User: The target is a bacterial NFACT RNA-binding domain-containing protein: MMPEVFEYVLPGDWIVLAGKTDADNDRLSLKIAKSDDWWFHVRGMPGSHVILRAKKGVEPDRETLKRAAAIAAYHSKARNGGVVAVSCTQARYVSKPPGAKPGTVSIRKEIVLKVHPGIEER

The starting binder is a nanobody: QVQLVETGGGLVQPGGSLKLSCAASGSTSSISIMGWYRQAPGKQRELVATMSVTGIIVSEDSVKGRFTISRDNAKNTVYLQMNSLKPEDTAVYYCNAEDGDDPDLQYWGQGTQVTVSS

Predicted complex (target, then binder):
Amino acid sequence: MMPEVFEYVLPGDWIVLAGKTDADNDRLSLKIAKSDDWWFHVRGMPGSHVILRAKKGVEPDRETLKRAAAIAAYHSKARNGGVVAVSCTQARYVSKPPGAKPGTVSIRKEIVLKVHPGIEER
Amino acid sequence: QVQLVETGGGLVQPGGSLKLSCAASGSTSSISIMGWYRQAPGKQRELVATMSVTGIIVSEDSVKGRFTISRDNAKNTVYLQMNSLKPEDTAVYYCNAEDGDDPDLQYWGQGTQVTVSS
């Protein structure tokens, strides 16, 4: 079953998916995302899980990562705020702890990006 | 305006267990993330594990499977259950809290010593 997501295309034809519900977030992060995809979620508050789809042989630059992080901030409780801290890692480092509620995960190798909420597509 | 008080440190043999506790007091309504960092002699302070009010955990690879973070949001208290302790876990363990409204605002406890030695 495919999750319900918002889909965005960033400069360089990067695909970003944002989950709509806690169940959609779980499916997106744990079933749909591939190991090298990038995962984003605002730190410390409710928000969508956001996936930046990896491209073979191409690493996203920092600007691309920050644009995906800004989308995560937009799809969060901080949508109308200023600078927001966003967790970033690769999907291989995202896991579901036993008994965790839908939309709740454990991550490793966190990178923190500070961004303004917003969507900057092509 | 937030004070963090750690308890539970001590001396333990390799393979043993300890449980750390950290209670936050003061202006705690905006705290979003609480967790633990550690600093061994001659090393930089490093993440051990954090947990957000919504239950998202960030943890360090070297403690996965051995340390378990938990949190009581009503008491503004975070815990670290440390099992299968090794000499390399010897460090001062610091409680940390992050503000949910200001990503640069963090609070630190005074630290509690954990020593793993025969």
């Amino acid at each position: 079953m495919m999750p319900e997501v918002f889909e965005y295309v960033l400069p360089g034809d990067w695909i970003v998916l944002a989950g709509k519900t806690d169940a959609d977030n779980d499916r997106l992060s744990l079933k749909i995302a591939k190991s090298d995809d990038w995962w984003f979620h605002v730190r410390g508050m409710p928000g969508s899980h956001v996936i930046l789809r990896a491209k073979k042989g191409v690493e996203p630059d920092r600007e691309t990562l920050k644009r995906a992080a800004a989308i995560a901030a937009y799809h969060s409780k901080a949508r109308n705020g200023g600078v927001v801290a966003v967790s970033c890692t690769q999907a291989r480092y995202v896991s579901k702890p036993p008994g965790a509620k839908p939309g709740t995960v454990s991550i490793r190798k966190e990178i923190v990006l500070k961004v303004h909420p917003g969507i900057e597509e092509r | 305006q937030v004070q963090l008080v750690e308890t539970g440190g001590g001396l333990v043999q390799p393979g043993g267990s300890l449980k750390l506790s950290c209670a936050a007091s003061g202006s705690t309504s905006s705290i979003s993330i609480m967790g633990w960092y550690r600093q061994a002699p001659g090393k930089q302070r490093e993440l051990v594990a954090t947990m957000s009010v919504t239950g998202i955990i960030v943890s360090e690879d070297s403690v996965k499977g051995r340390f378990t973070i938990s949190r009581d949001n009503a008491k503004n208290t975070v815990y670290l259950q440390m099992n299968s302790l090794k000499p390399e876990d010897t460090a001062v363990y610091y409680c940390n809290a992050e503000d949910g409204d200001d990503p640069d605002l963090q609070y630190w406890g005074q630290g509690t010593q954990v020593t793993v030695s025969s």

How does it sit?

Expert: Numbered sequentially along each chain, binder CDR2 residues I57 and S59 pair backbones with target V105 and I107, while CDR1 rests against target R43 and G44. Binder D61, E98 and D104 form salt bridges with target R108/K109, R43 and K114, respectively. All structures and binding changes here are computed, with no confirming measurement. Each variant mutates the reference, the best binder so far.

User: What about S to Q at position 32 in CDR1, against target G44, with S to D at position 59, backbone-bonded to target I107?

Expert: The pair is predicted to be strongly deleterious. Both contacts persist, so they don't explain the drop.

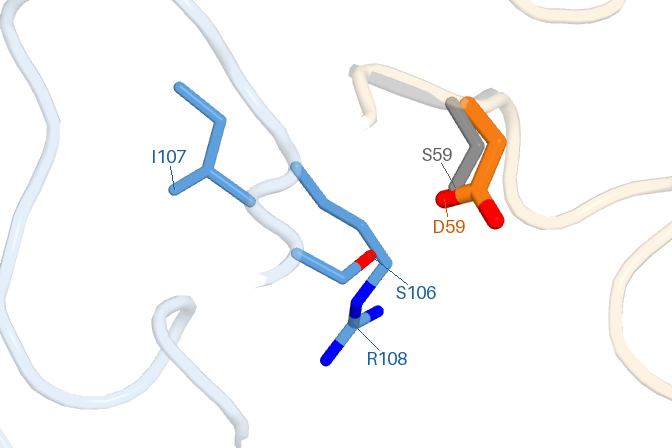
S to D at position 59 near target S106, I107 and R108, with the old side chain gray, the new orange and the target blue. Here and below, any dashes link polar atoms that lie close in one sampled model; some don't hold up in repeat predictions, and the text doesn't count them.

User: And S to D at position 32, beside target G44, with T to S at position 54 in CDR2, against target M45 and P46?

Expert: This scores far below the reference. Binder D32 keeps its contact, but S54 only grazes the target. Losing threonine's methyl may loosen the fit, though either mutation could be responsible.

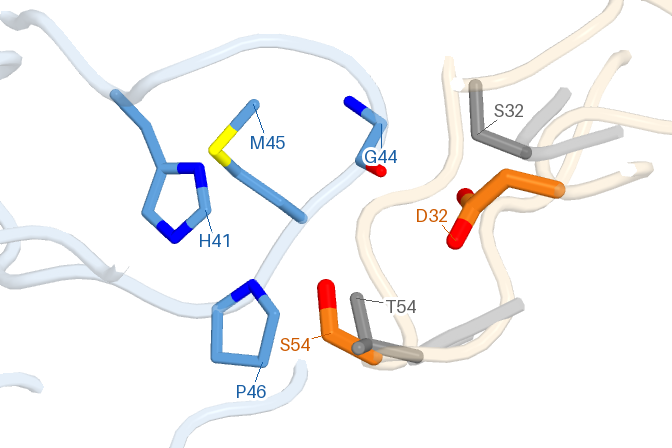
T to S at position 54 and S to D at position 32, with target H41, G44, M45 and P46.

User: What about P to Y at position 103 in CDR3, where proline brushes target V83, A85 and K114?

Expert: It is predicted to be neutral. Tyrosine lies against target V84 and A85, without evident benefit.

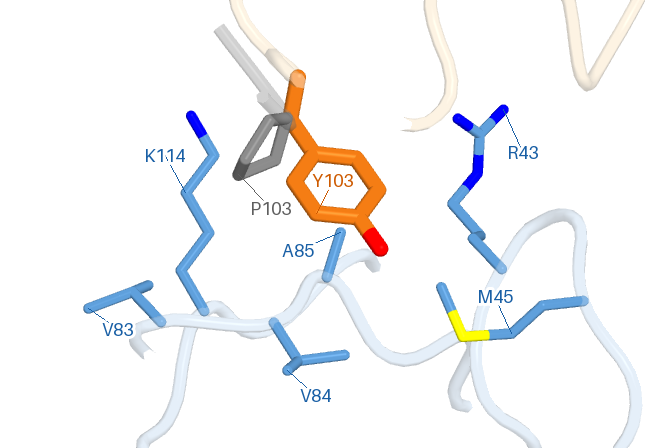
P to Y at position 103, with target V83, V84, A85 and K114.

User: Also in CDR3, what about G to A at position 100, grazing target M45, with D to E at position 104, salt-bridged to target K114?

Expert: The variant scores about level. Alanine finds no lasting contact and binder I56 leaves target H41, but glutamate keeps the bridge, suggesting either acid serves.

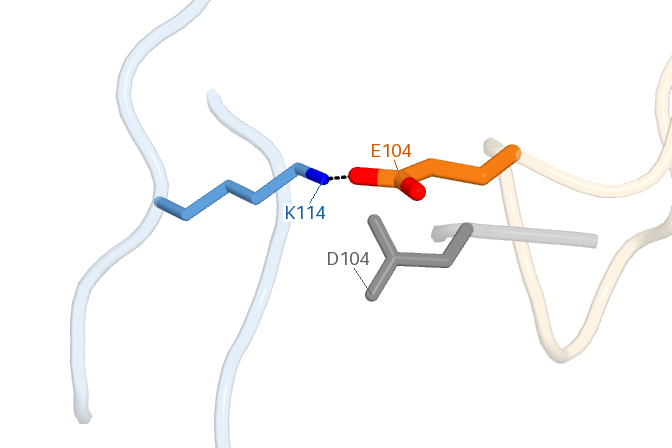
D to E at position 104, with target K114.

User: And P to G at position 103, replacing that lightly touching proline?

Expert: This is predicted to improve binding and becomes the reference. Glycine only skims target A85, but binder D101 now meets target M45 and backbone-bonds to A85, while binder D102 meets target V83. Added flexibility probably lets the loop settle.

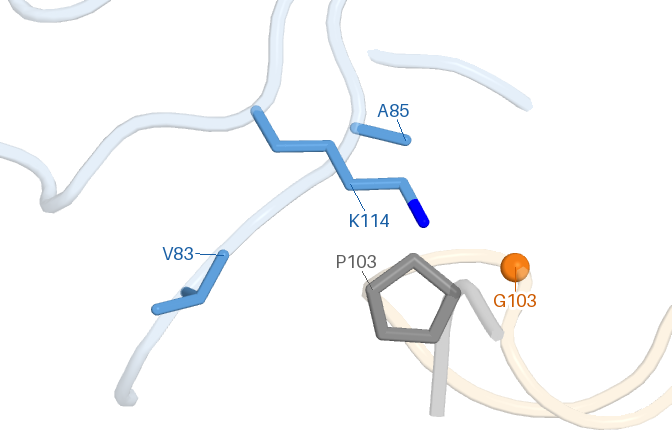
P to G at position 103, with target V83, A85 and K114.

User: What about S to Y at position 59, backbone-paired with target I107?

Expert: It is predicted to be deleterious. The pairing survives and binder D61 gains contact with target K109, but binder T54 loses a backbone hydrogen bond to target T104. The ring may add bulk without finding a partner.

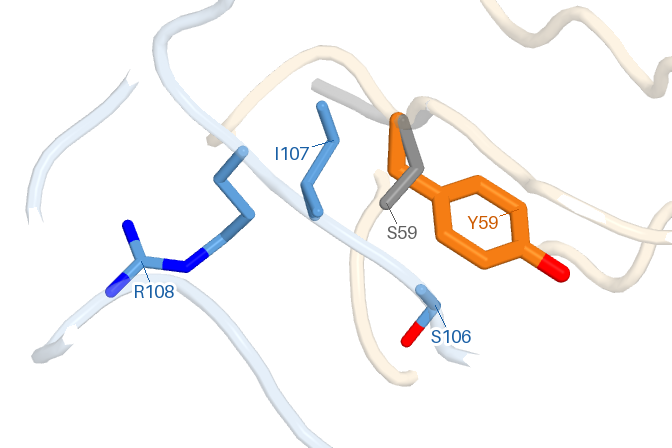
S to Y at position 59, with target S106, I107 and R108.

User: How about I to T at position 33 in CDR1, against target R43 and G44, with I to F at position 56 in CDR2, against target H41?

Expert: Together they are predicted to impair binding severely. The binder cannot be placed reliably, and neither mutation can be singled out.

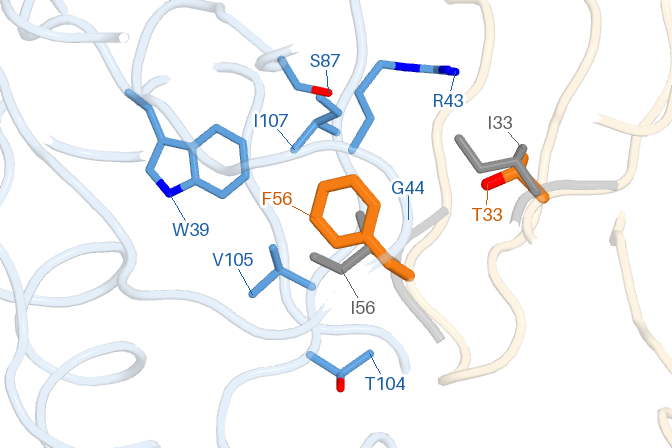
I to F at position 56 and I to T at position 33, with target W39, R43, G44 and V105.

User: And I to L at position 56, beside target H41, with S to D at position 59, paired with target I107?

Expert: This scores below the reference. Leucine trades target H41 for V105, while aspartate keeps the backbone bond. Either the shifted packing or the added charge could be the cost.

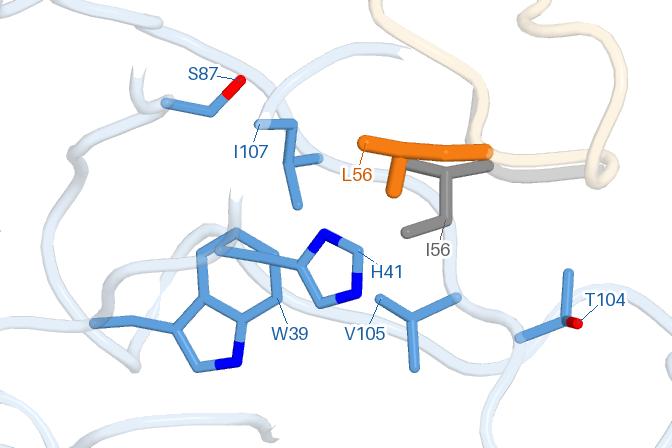
I to L at position 56, with target W39, H41 and V105.

User: What about I to K at position 56 alone, again at target H41?

Expert: It is predicted to be highly deleterious, and the binder's placement becomes uncertain. A charge probably suits this largely nonpolar pocket poorly.

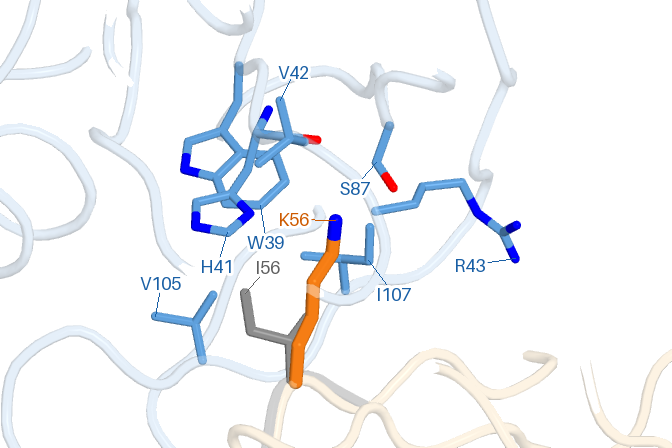
I to K at position 56, overlaid on the reference pose, with target W39, H41 and R43.

User: And G to T at position 55 in CDR2, which skims target T104 and V105?

Expert: The variant falls far below the reference. Threonine presses against target T104, and binder T54 loses its backbone bond there. The turn may need glycine's small size or unusual backbone angles.

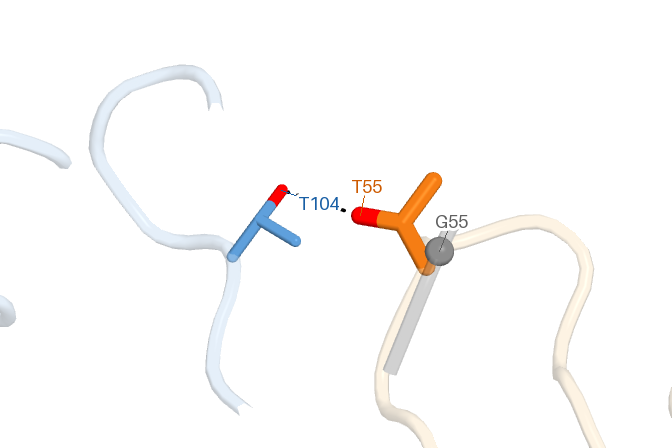
G to T at position 55, with target T104.

User: What about S to V at position 59, paired with target I107, plus G to I at position 103, grazing target A85?

Expert: The pair is predicted to be beneficial and becomes the reference. Valine keeps the pairing and meets target R108; isoleucine lies against target V83 and K114. Binder T54 loses its backbone bond and D101 its gained contacts. Added nonpolar packing and valine's preference for strands may compensate, but the credit cannot be divided.

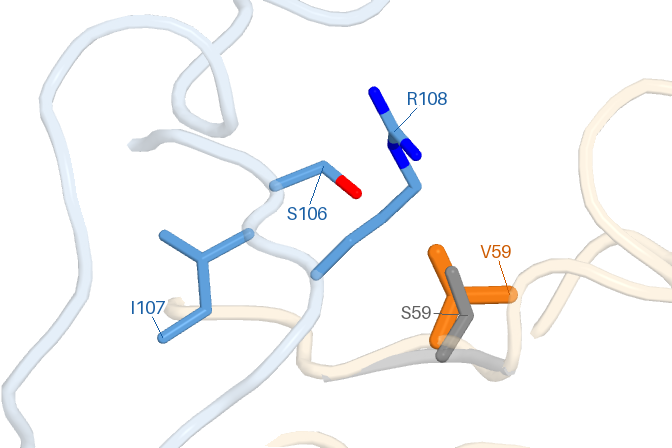
S to V at position 59, with target S106, I107 and R108.

User: How about I to K at position 33, against target R43 and G44, with I to F at position 57, which pairs with target V105 and I107 and touches S106?

Expert: This is predicted to impair binding greatly. No dependable arrangement emerges. Lysine might repel target R43, though phenylalanine could also be responsible.

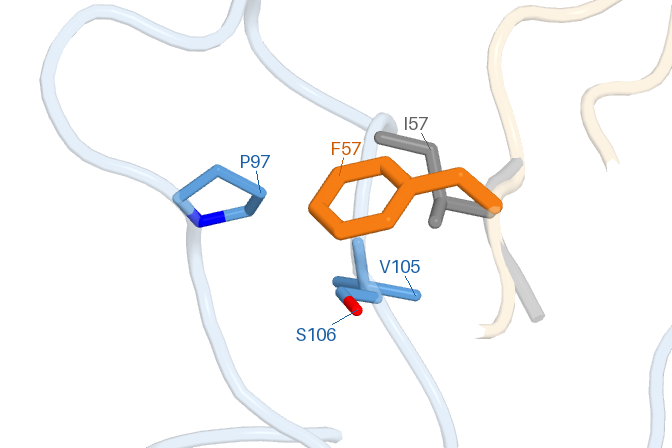
I to F at position 57, overlaid on the reference pose, with target P97, V105 and S106.

User: And I to Y at position 56, beside target H41, with V to R at position 59, touching target I107 and R108?

Expert: It scores far lower. Yet tyrosine nestles among target W39, H41, H49, T104 and V105, hydrogen-bonding to both histidines and the target's G103 backbone. Arginine keeps the pairing and bonds to target S106, while binder T54 leaves target M45. Burying a hydroxyl or placing positive charge near target R108 might outweigh the gains.

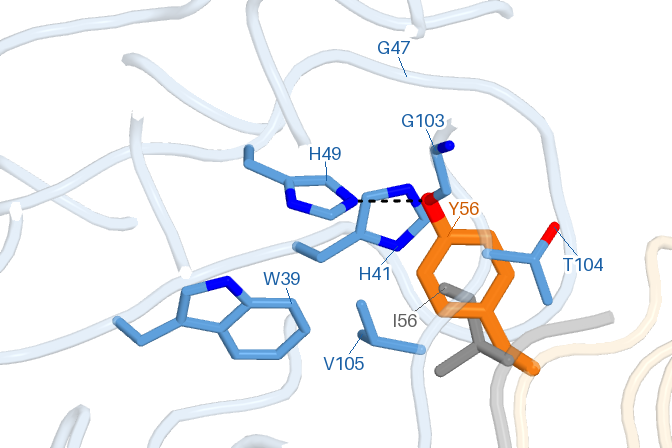
I to Y at position 56, with target W39, H41, H49 and G103.

User: What about T to Y at position 54, against target M45 and P46, with I to F at position 56, against target H41?

Expert: This is predicted to improve binding and is carried forward as the reference. Binder Y54 covers target G44, M45 and P46 and backbone-bonds to T104. Binder F56 fits among target W39, H41, T104 and V105. Both rings plausibly bury more surface, and suspicion for phenylalanine's earlier failure shifts to the threonine at binder position 33.

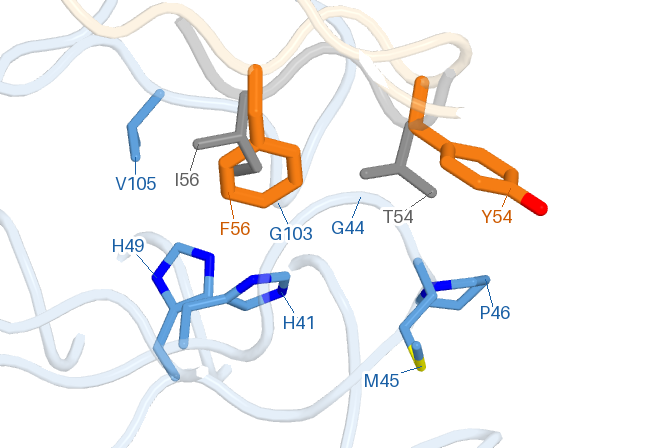
I to F at position 56 and T to Y at position 54, with target H41, G44, M45, P46 and V105.

User: And Y to S at position 54 with F to L at position 56, replacing the rings at target P46 and H41?

Expert: The pair is predicted to be deleterious. Serine only brushes target M45 and T104, and leucine retains just target W39 and V105, suggesting both cover less surface.

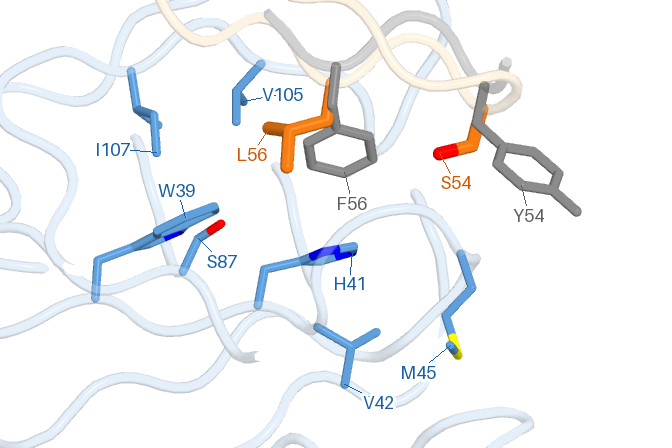
F to L at position 56 and Y to S at position 54, with target W39, H41, M45 and V105.

User: What about F to L at position 56 alone, among target W39, H41, T104 and V105?

Expert: It scores below the reference. Leucine keeps only target V105, so phenylalanine's broad ring probably fills the pocket better.

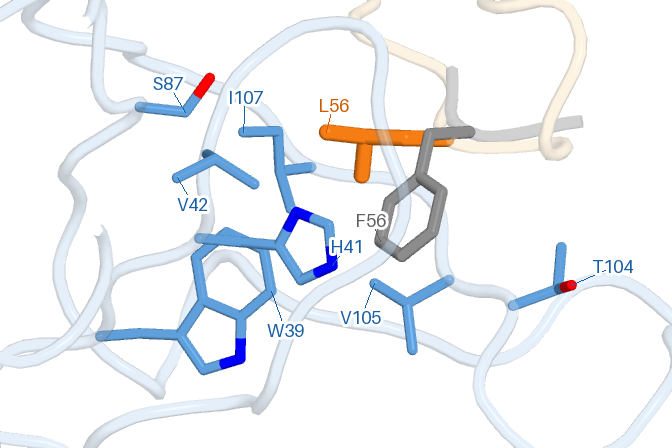
F to L at position 56, with target W39, H41, T104 and V105.

User: And I to G at position 57, pairing with target V105 and I107 and touching S106, plus G to D at position 100, which lacks a stable contact?

Expert: This is predicted to be strongly deleterious. Glycine keeps the backbone bonds but loses target S106, binder F56 leaves target W39, and aspartate merely grazes target G44. A floppier strand is a plausible cause, though aspartate may contribute.

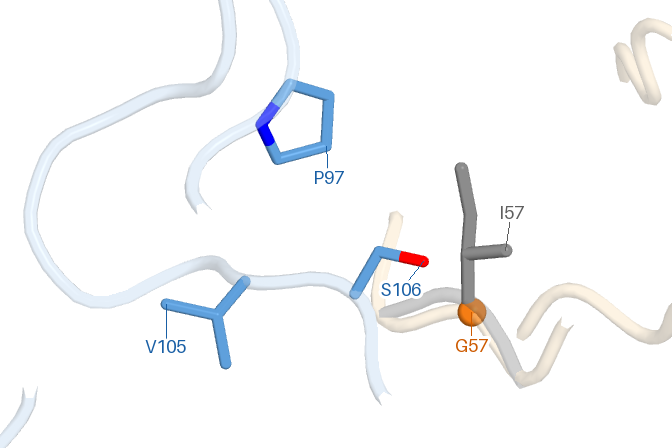
I to G at position 57, with target P97, V105 and S106.

User: Which design is best overall?

Expert: The one carrying Y54, F56, V59 and I103 scores far above the start, with a confidently predicted interface: QVQLVETGGGLVQPGGSLKLSCAASGSTSSISIMGWYRQAPGKQRELVATMSVYGFIVVEDSVKGRFTISRDNAKNTVYLQMNSLKPEDTAVYYCNAEDGDDIDLQYWGQGTQVTVSS

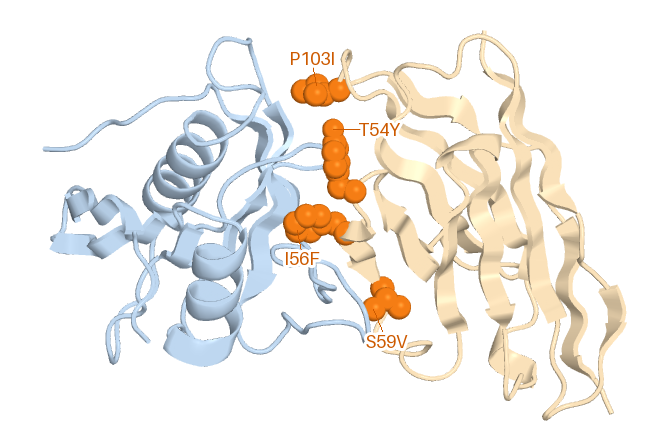
The final complex, target pale blue and binder pale orange, with side chains differing from the start as orange spheres.

User: What does this target want from a binder?

Expert: The predictions favor a CDR2 strand paired with target V105 and I107, with branched nonpolar side chains at binder positions 57 to 59. Before it, they favor glycine at 55, phenylalanine at 56 by target W39 and H41 and, less certainly, tyrosine at 54 over target G44 to P46. Binder position 103 accepts varied side chains, with isoleucine reaching target V83 and K114. Acids at binder positions 61, 98 and 104 complement the target's positive charges.

The predictions argue against lysine or leucine at binder position 56, threonine at 55 and tyrosine at 59. Charges at 59 and replacements of binder S32, I33 or I57 also fare poorly, though only in paired mutations.